Student: The target is an HPt domain-containing protein from unclassified Desulfobacteraceae.

Target sequence: MDHILDKQALMDMIDHNADLLKELIRLYLANLPKLMAQIKEGVLKKDGSMIEQPAHALKGMSYNISAQKIASAALTLEKTGRSNDLTQIQENYAVLEKEAQDLENVLNALLQSAG

Starting antibody Fv, with each chain numbered sequentially: VH: QVQLQQSGADLVRPGASVKLSCTASGFIILKSSVHWVKQRPEQGLEWIGRINPKYDSIKYAPKFQDKATLTADTSSNTAYLQLSSLTSEDTAVYYCGRQADYTSWGQGTTLTVSS VL: DIVMTQSQKLMSTSVGDRVSITCKASQIVRIFGAWYQQKPGQSPKPLIYLVFKRPTGVPDRFTGSGSGTDFTLTINNVQSDDLADYFCLQFFVSPRTFGAGTKLELK

A model of the two together, with the target as the first chain:
Amino acid sequence: MDHILDKQALMDMIDHNADLLKELIRLYLANLPKLMAQIKEGVLKKDGSMIEQPAHALKGMSYNISAQKIASAALTLEKTGRSNDLTQIQENYAVLEKEAQDLENVLNALLQSAG
Amino acid sequence: QVQLQQSGADLVRPGASVKLSCTASGFIILKSSVHWVKQRPEQGLEWIGRINPKYDSIKYAPKFQDKATLTADTSSNTAYLQLSSLTSEDTAVYYCGRQADYTSWGQGTTLTVSS
Amino acid sequence: DIVMTQSQKLMSTSVGDRVSITCKASQIVRIFGAWYQQKPGQSPKPLIYLVFKRPTGVPDRFTGSGSGTDFTLTINNVQSDDLADYFCLQFFVSPRTFGAGTKLELK
Repeated sequence: MDHILDKQALMDMIDHNADLLKELIRLYLANLPKLMAQIKEGVLKKDGSMIEQPAHALKGMSYNISAQKIASAALTLEKTGRSNDLTQIQENYAVLEKEAQDLENVLNALLQSAG
Repeated sequence: QVQLQQSGADLVRPGASVKLSCTASGFIILKSSVHWVKQRPEQGLEWIGRINPKYDSIKYAPKFQDKATLTADTSSNTAYLQLSSLTSEDTAVYYCGRQADYTSWGQGTTLTVSS
Repeated sequence: DIVMTQSQKLMSTSVGDRVSITCKASQIVRIFGAWYQQKPGQSPKPLIYLVFKRPTGVPDRFTGSGSGTDFTLTINNVQSDDLADYFCLQFFVSPRTFGAGTKLELK
């Protein structure tokens, strides 16, 4: 199973439409930096409500492309923000940041090979 | 430019079979899926199924599973919809469409089933 | 099957108006929604895909919005050429399903 991106599930969902694949990837990559910056700001300010909303959006956006691992990391931050229990926040954010970087690399590679 | 040219109108008797064609130009059907849709004035648009020749993949809507057969001839760049055991309920306009998001549609084929 | 419901069967409008046509899916379809325009005697024409995206050649007065189960097609500055039937589609799961359509007419 692809830990970063379930490419087979994604391709099956979009009926192997290469143009649609590119559009989904571009949409994801356009929004990813914005959401990560919002989450990072909430982490720095220790404000759970600032973390919850963008984490929820990142989870949904990642689910749309079958990116389960970053979606799980985003869910953890969403729950942390909702509970306002930030004792693990630095570790949880570090996991999310790694998953986001790994996914960005995979998506860029897919965009090049699909083109 | 992308085009889907469908076969002409047809008048058939109940109980017969008919094979409708959809010839692509401006793209290769081997690299794309072709979808089929039925339209009746009071029933709206109904998805019949799709064929993706590259992956030998065919899907049908359940209500058309025993009515429709989708095939493709990649050498002539043509997709086919065969309808069997025709009844008056099969009287409709039939469209072919490119890919899952229906970015290009054929002009439609009017099928009339009458005794 | 996912049922796509367009509760507005007929809408009357005037040239220059802003019109919003709604569509509700019976289950979450994520961002896999589309909108089509159809005029009498013609095949459907794509207007919006992935809920928000316009194909090349579609005027920017057509916009799409929504997510999950609730989707809206908005037509700003309605033109007489916009009088047609409008259908939503979900293409998240098989079978792909269409809304019943909304007819837009002049007052």

Tutor: All the structures and outcomes here are computed, with each interface judged from a prediction rather than a measurement.

Student: What comes of R to K at position H:98 with Q to Y at position H:99?

Tutor: Predicted affinity is about the same, so the starting design remains the baseline. In CDR-H3, H:Q99 lies against target N17 and hydrogen-bonds to it, whereas tyrosine only grazes N17 and L20. H:K98 loses the arginine's faint touch on target D19. These contacts seem to matter little.

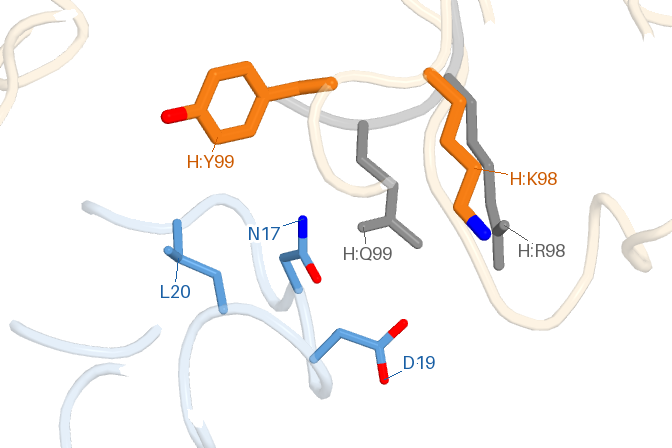
The mutations at H:98 and H:99 near target N17, D19 and L20, with old side chains gray, new ones orange and target residues blue. Each close-up shows one of several predicted models, with close polar atoms joined by dashes; the description keeps to bonds found in a majority of the models.

Student: And S to F at position L:94?

Tutor: That is expected to help, and it becomes the baseline. The CDR-L3 serine has no stable contact, but phenylalanine reaches D15 in a target loop. The ring probably adds buried surface beside an aspartate whose charge H:R50 already balances.

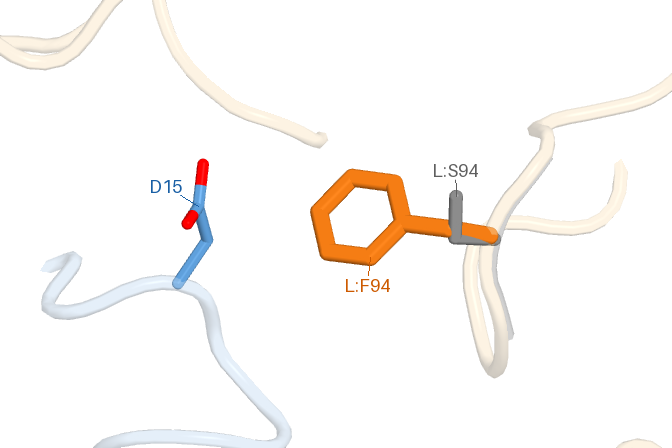
S to F at position L:94, with target D15.

Student: How about N to L at position H:52 and F to Y at position L:91?

Tutor: Predicted affinity is higher, and both carry forward. In CDR-H2, the asparagine only brushes target D15 and H16, while leucine settles against H16, whose ring can suit a nonpolar neighbor. Either aromatic at L:91 rests on target L20. The new packing is a plausible cause, though neither mutation is tested alone.

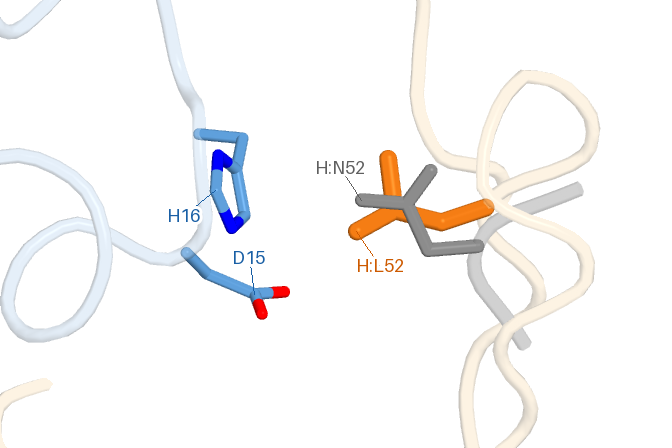
N to L at position H:52, with target D15 and H16.

Student: What about R to K at position H:50 with Y to V at position L:49?

Tutor: The pair is expected to hurt, so the baseline stands. Lysine keeps the salt bridge to target D15, but valine gives up the framework tyrosine's light touch on target E23. L:F32 also loses target I14 and L20, so looser hydrophobic packing may be responsible.

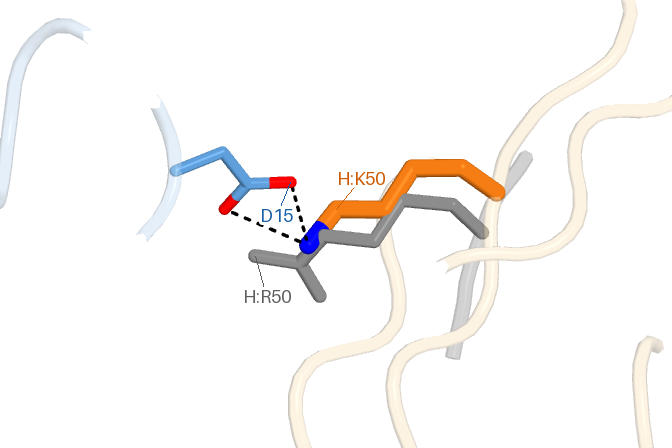
R to K at position H:50, with target D15.

Student: Suppose we take Y to D at both position H:55 and position L:49?

Tutor: Predicted affinity is lower, and both are dropped. H:D55 loses the tyrosine's packing on target H16. L:D49 skims target L20 instead of E23, and L:F32 comes off L20. Besides removing rings, this adds negative charge near an acidic surface, which is probably unfavorable.

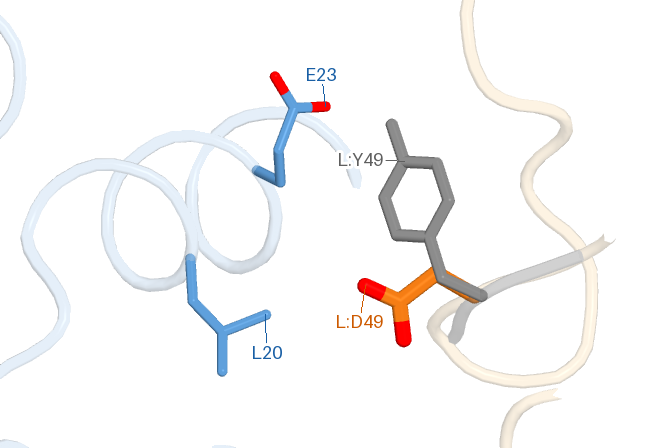
Y to D at position L:49, with target L20 and E23.

Student: What happens with R to L at position L:30 and F to Y at position L:92?

Tutor: Predicted affinity is much higher, making this the new baseline. In CDR-L1, the arginine hydrogen-bonds to the backbone of target Y63 and lies against N64. Leucine gives up that bond but packs on both residues, and the backbone of L:I31 gains a hydrogen bond to N64. L:Y92 keeps the phenylalanine's contact with target M13. Leucine may seat the loop better against this helix, but the credit belongs to the pair.

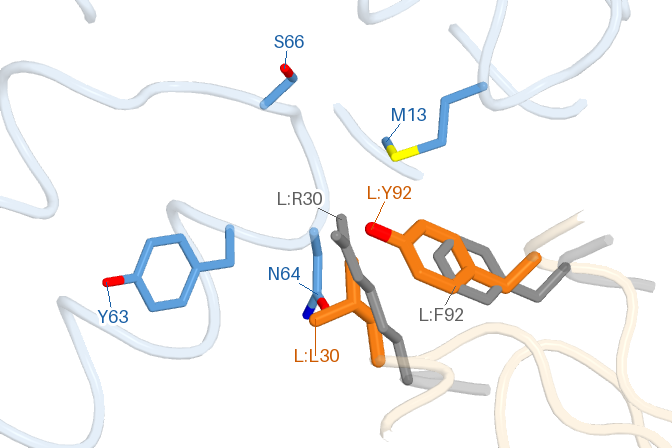
The mutations at L:30 and L:92, with target M13, Y63 and N64.

Student: And Y to P at position L:92 alone?

Tutor: It is expected to hurt and is not kept. Proline still touches target M13 and adds I14, but the pose shifts. H:S33 and H:H35 gain hydrogen bonds to target D15, while L:L30 leaves Y63 and L:I31 leaves N64. Losing the ring, or constraining the backbone, seems to unseat neighboring CDR-L1.

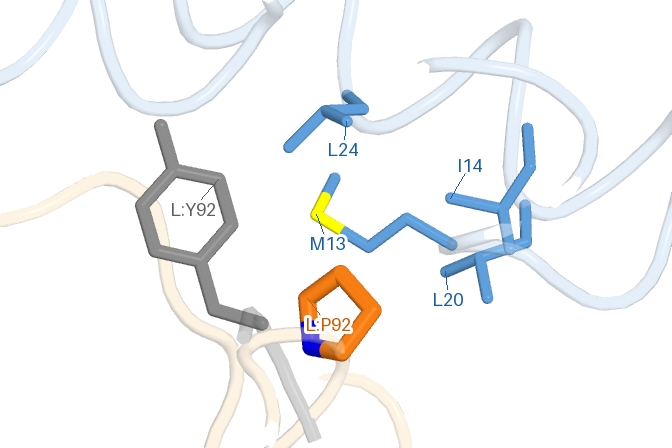
Y to P at position L:92, with target M13, I14, L20 and L24 and the old binder overlaid on the new pose.

Student: What do I to T at position L:31 and F to L at position L:32 do?

Tutor: They leave predicted affinity much lower, so the baseline holds. L:F32 spans a hydrophobic patch of target M13, I14, L20 and L24, of which leucine reaches only L20. L:T31 trades target N64 for L27. The binder shifts, gaining contacts with target D15 but losing the contact of L:L30 with Y63 and the hydrogen bond of L:Y49 to E23. Leucine may be too small for the patch, though threonine could share the blame.

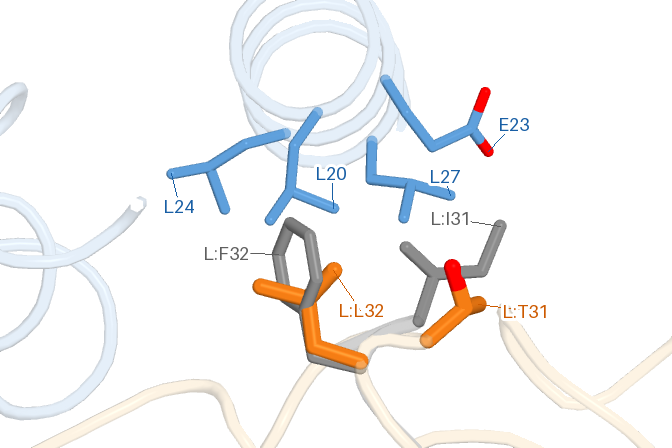
The mutations at L:31 and L:32, with target L20, E23, L24 and L27 and the old binder overlaid on the new pose.

Student: How do L to I at position L:30 and Y to V at position L:91 fare?

Tutor: They are expected to hurt badly and are discarded. In the baseline, L:L30 rests on target Y63 and N64, and L:Y91 just grazes L20. The mutant cannot be placed reliably on the target, so no new contacts explain the result. Both replacements branch close to the backbone, which might disturb the loops.

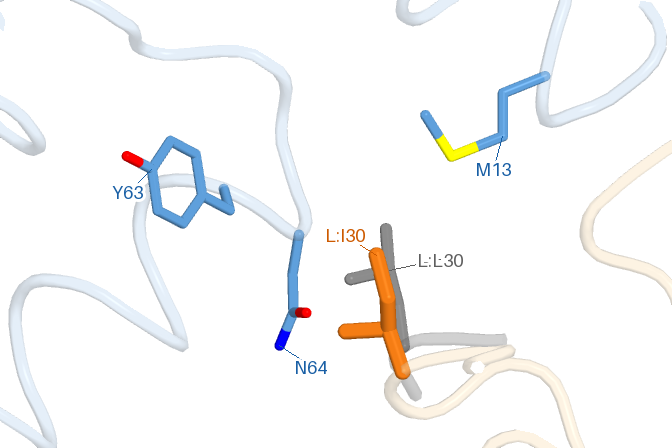
L to I at position L:30, with target M13, Y63 and N64.

Student: What about L to S at position H:52 with Y to I at position L:92?

Tutor: Predicted affinity is far lower, and neither stays. Serine loses target H16 and only brushes D15, while isoleucine moves from target M13 to N64. The pose changes, adding heavy-chain hydrogen bonds to target D15 and the D12 backbone, but L:L30 loses Y63 and L:I31 loses N64. As with proline, removing the L:92 ring accompanies a displaced CDR-L1.

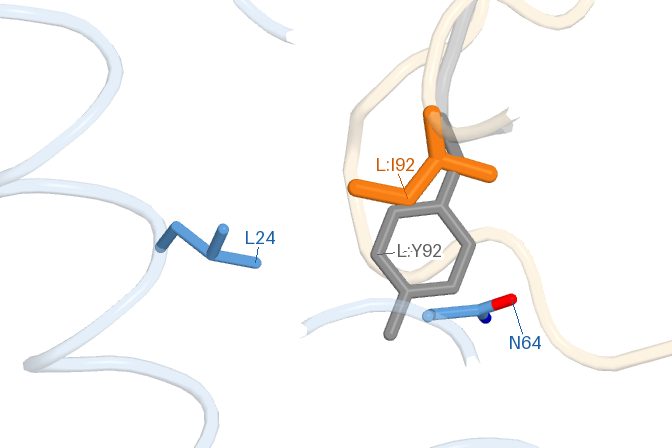
Y to I at position L:92, with target L24 and N64 and the old binder overlaid on the new pose.

Student: And Y to H at position H:55 with I to T at position L:31?

Tutor: Expect these to hurt considerably, so the baseline is unchanged. Histidine still lies against target H16, and threonine still packs on target N64, although the hydrogen bond there no longer comes from the L:31 backbone. Such similar contacts do not explain so large a drop.

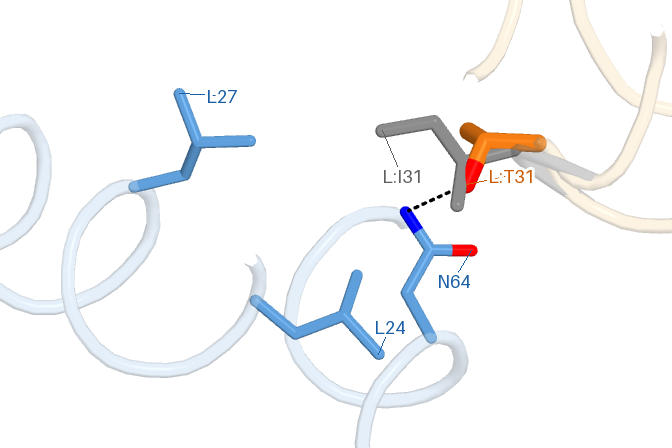
I to T at position L:31, with target L24, L27 and N64.

Student: What follows from L to F at position L:30 and F to W at position L:52?

Tutor: Much lower predicted affinity, and both are set aside. L:F30 keeps target Y63 but loses N64, while tryptophan in CDR-L2 rests on target L27 as phenylalanine does. The L:I31 backbone bond to N64 disappears, L:F32 loses target I14, and L:F94 loses target D15, although the heavy chain gains contacts there. The extra bulk may pry the light chain out of place.

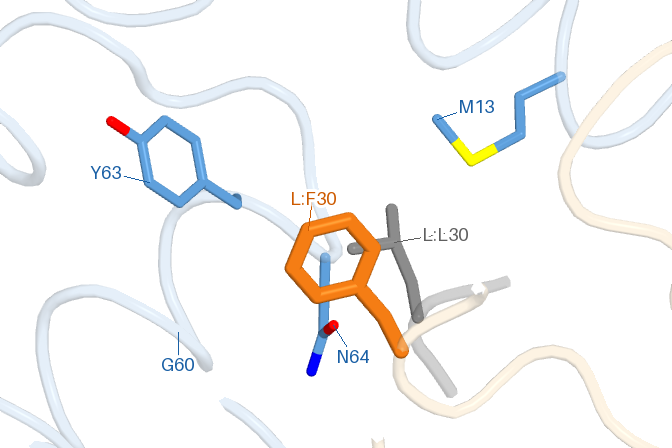
L to F at position L:30, with target M13, G60, Y63 and N64.

Student: How about Y to T at position H:55 and F to Y at position L:94?

Tutor: This design is expected to hurt, so we keep the baseline. Threonine no longer holds target H16. L:Y94 replaces packing on target D15 with a hydrogen bond, and H:H35 adds another. Bonds to an aspartate that water already satisfies may not repay the lost packing.

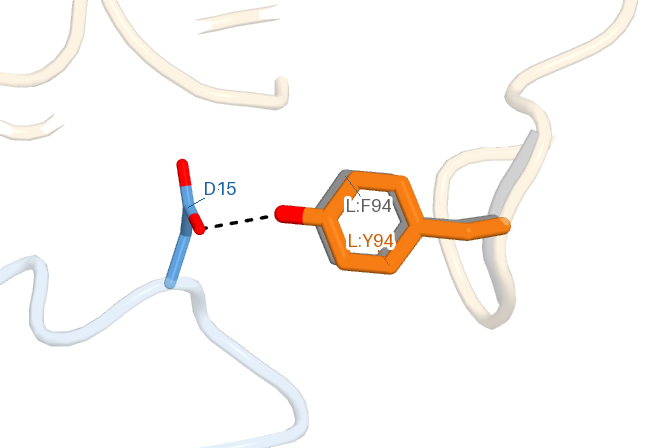
F to Y at position L:94, with target D15.

Student: What does F to Y at position L:32 do by itself?

Tutor: Predicted affinity is essentially unchanged, and the baseline keeps phenylalanine. Tyrosine still covers target M13, I14 and L24, losing L20 but gaining a hydrogen bond to the N64 backbone. The loss and gain may roughly cancel.

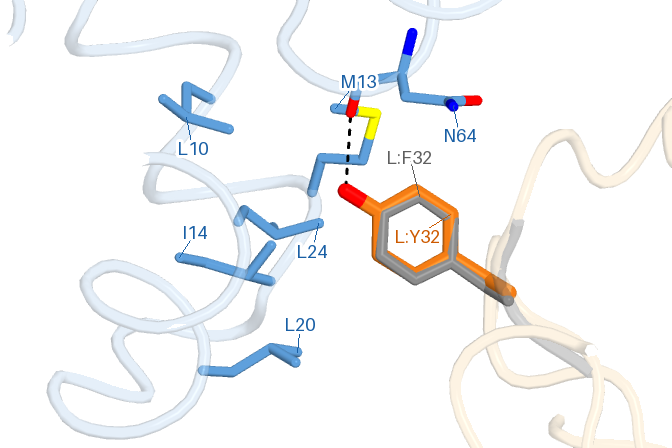
F to Y at position L:32, with target M13, I14, L20, L24 and N64.

Student: And D to G at position H:101 with L to K at position L:30?

Tutor: Predicted affinity is much lower, and neither is retained. Neither residue at H:101 holds a stable contact. Lysine only skims target M13, Y63 and N64, and the L:I31 backbone bond to N64 is lost. A flexible, charged chain probably seats poorly here, consistent with the earlier arginine, though glycine could also loosen CDR-H3.

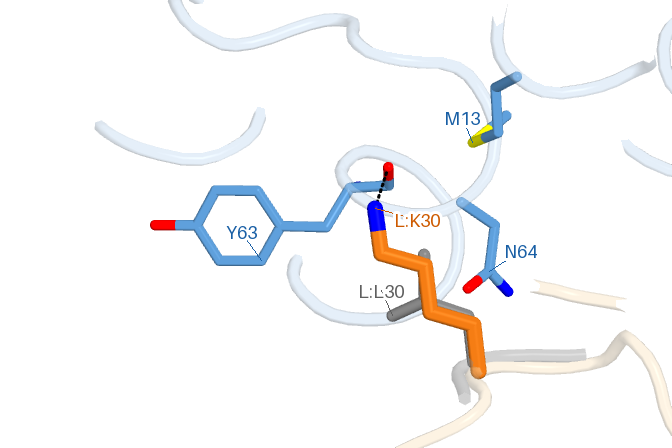
L to K at position L:30, with target M13, Y63 and N64.

Student: Which design is best overall?

Tutor: The one combining H:L52, L:L30, L:Y91, L:Y92 and L:F94. Its interface is confidently modelled, and its predicted affinity is much higher than the starting design's.

Final sequence: VH: QVQLQQSGADLVRPGASVKLSCTASGFIILKSSVHWVKQRPEQGLEWIGRILPKYDSIKYAPKFQDKATLTADTSSNTAYLQLSSLTSEDTAVYYCGRQADYTSWGQGTTLTVSS VL: DIVMTQSQKLMSTSVGDRVSITCKASQIVLIFGAWYQQKPGQSPKPLIYLVFKRPTGVPDRFTGSGSGTDFTLTINNVQSDDLADYFCLQYYVFPRTFGAGTKLELK

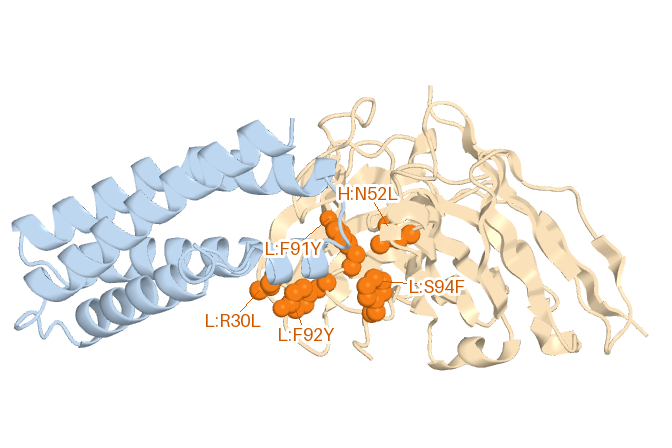
The whole final complex, with the target pale blue, the binder pale orange and side chains that differ from the start as orange spheres.

Student: So what does this target want from a binder?

Tutor: The predictions favor close packing by the light chain. That means phenylalanine or tyrosine at L:32 over the patch of target M13, I14, L20 and L24, with an aromatic at L:92 on M13, L:L50 on L20 and L24, and L:F52 on L27. At target Y63 and N64, they favor leucine at L:30 and isoleucine at L:31, with its backbone bonded to N64.

Around the target's loop, they favor L:F94 against D15, and H:L52 and H:Y55 against H16. H:R50 and L:K53 supply positive charges for target D15 and E23 respectively, and L:Y49 also hydrogen-bonds to E23.

They disfavor replacing the interface aromatics with smaller or acidic residues, putting charge, bulk or early branching at L:30, and gaining hydrogen bonds to target D15 at the expense of packing elsewhere. Most of that evidence comes from paired mutations, so the preference at any one position is an inference.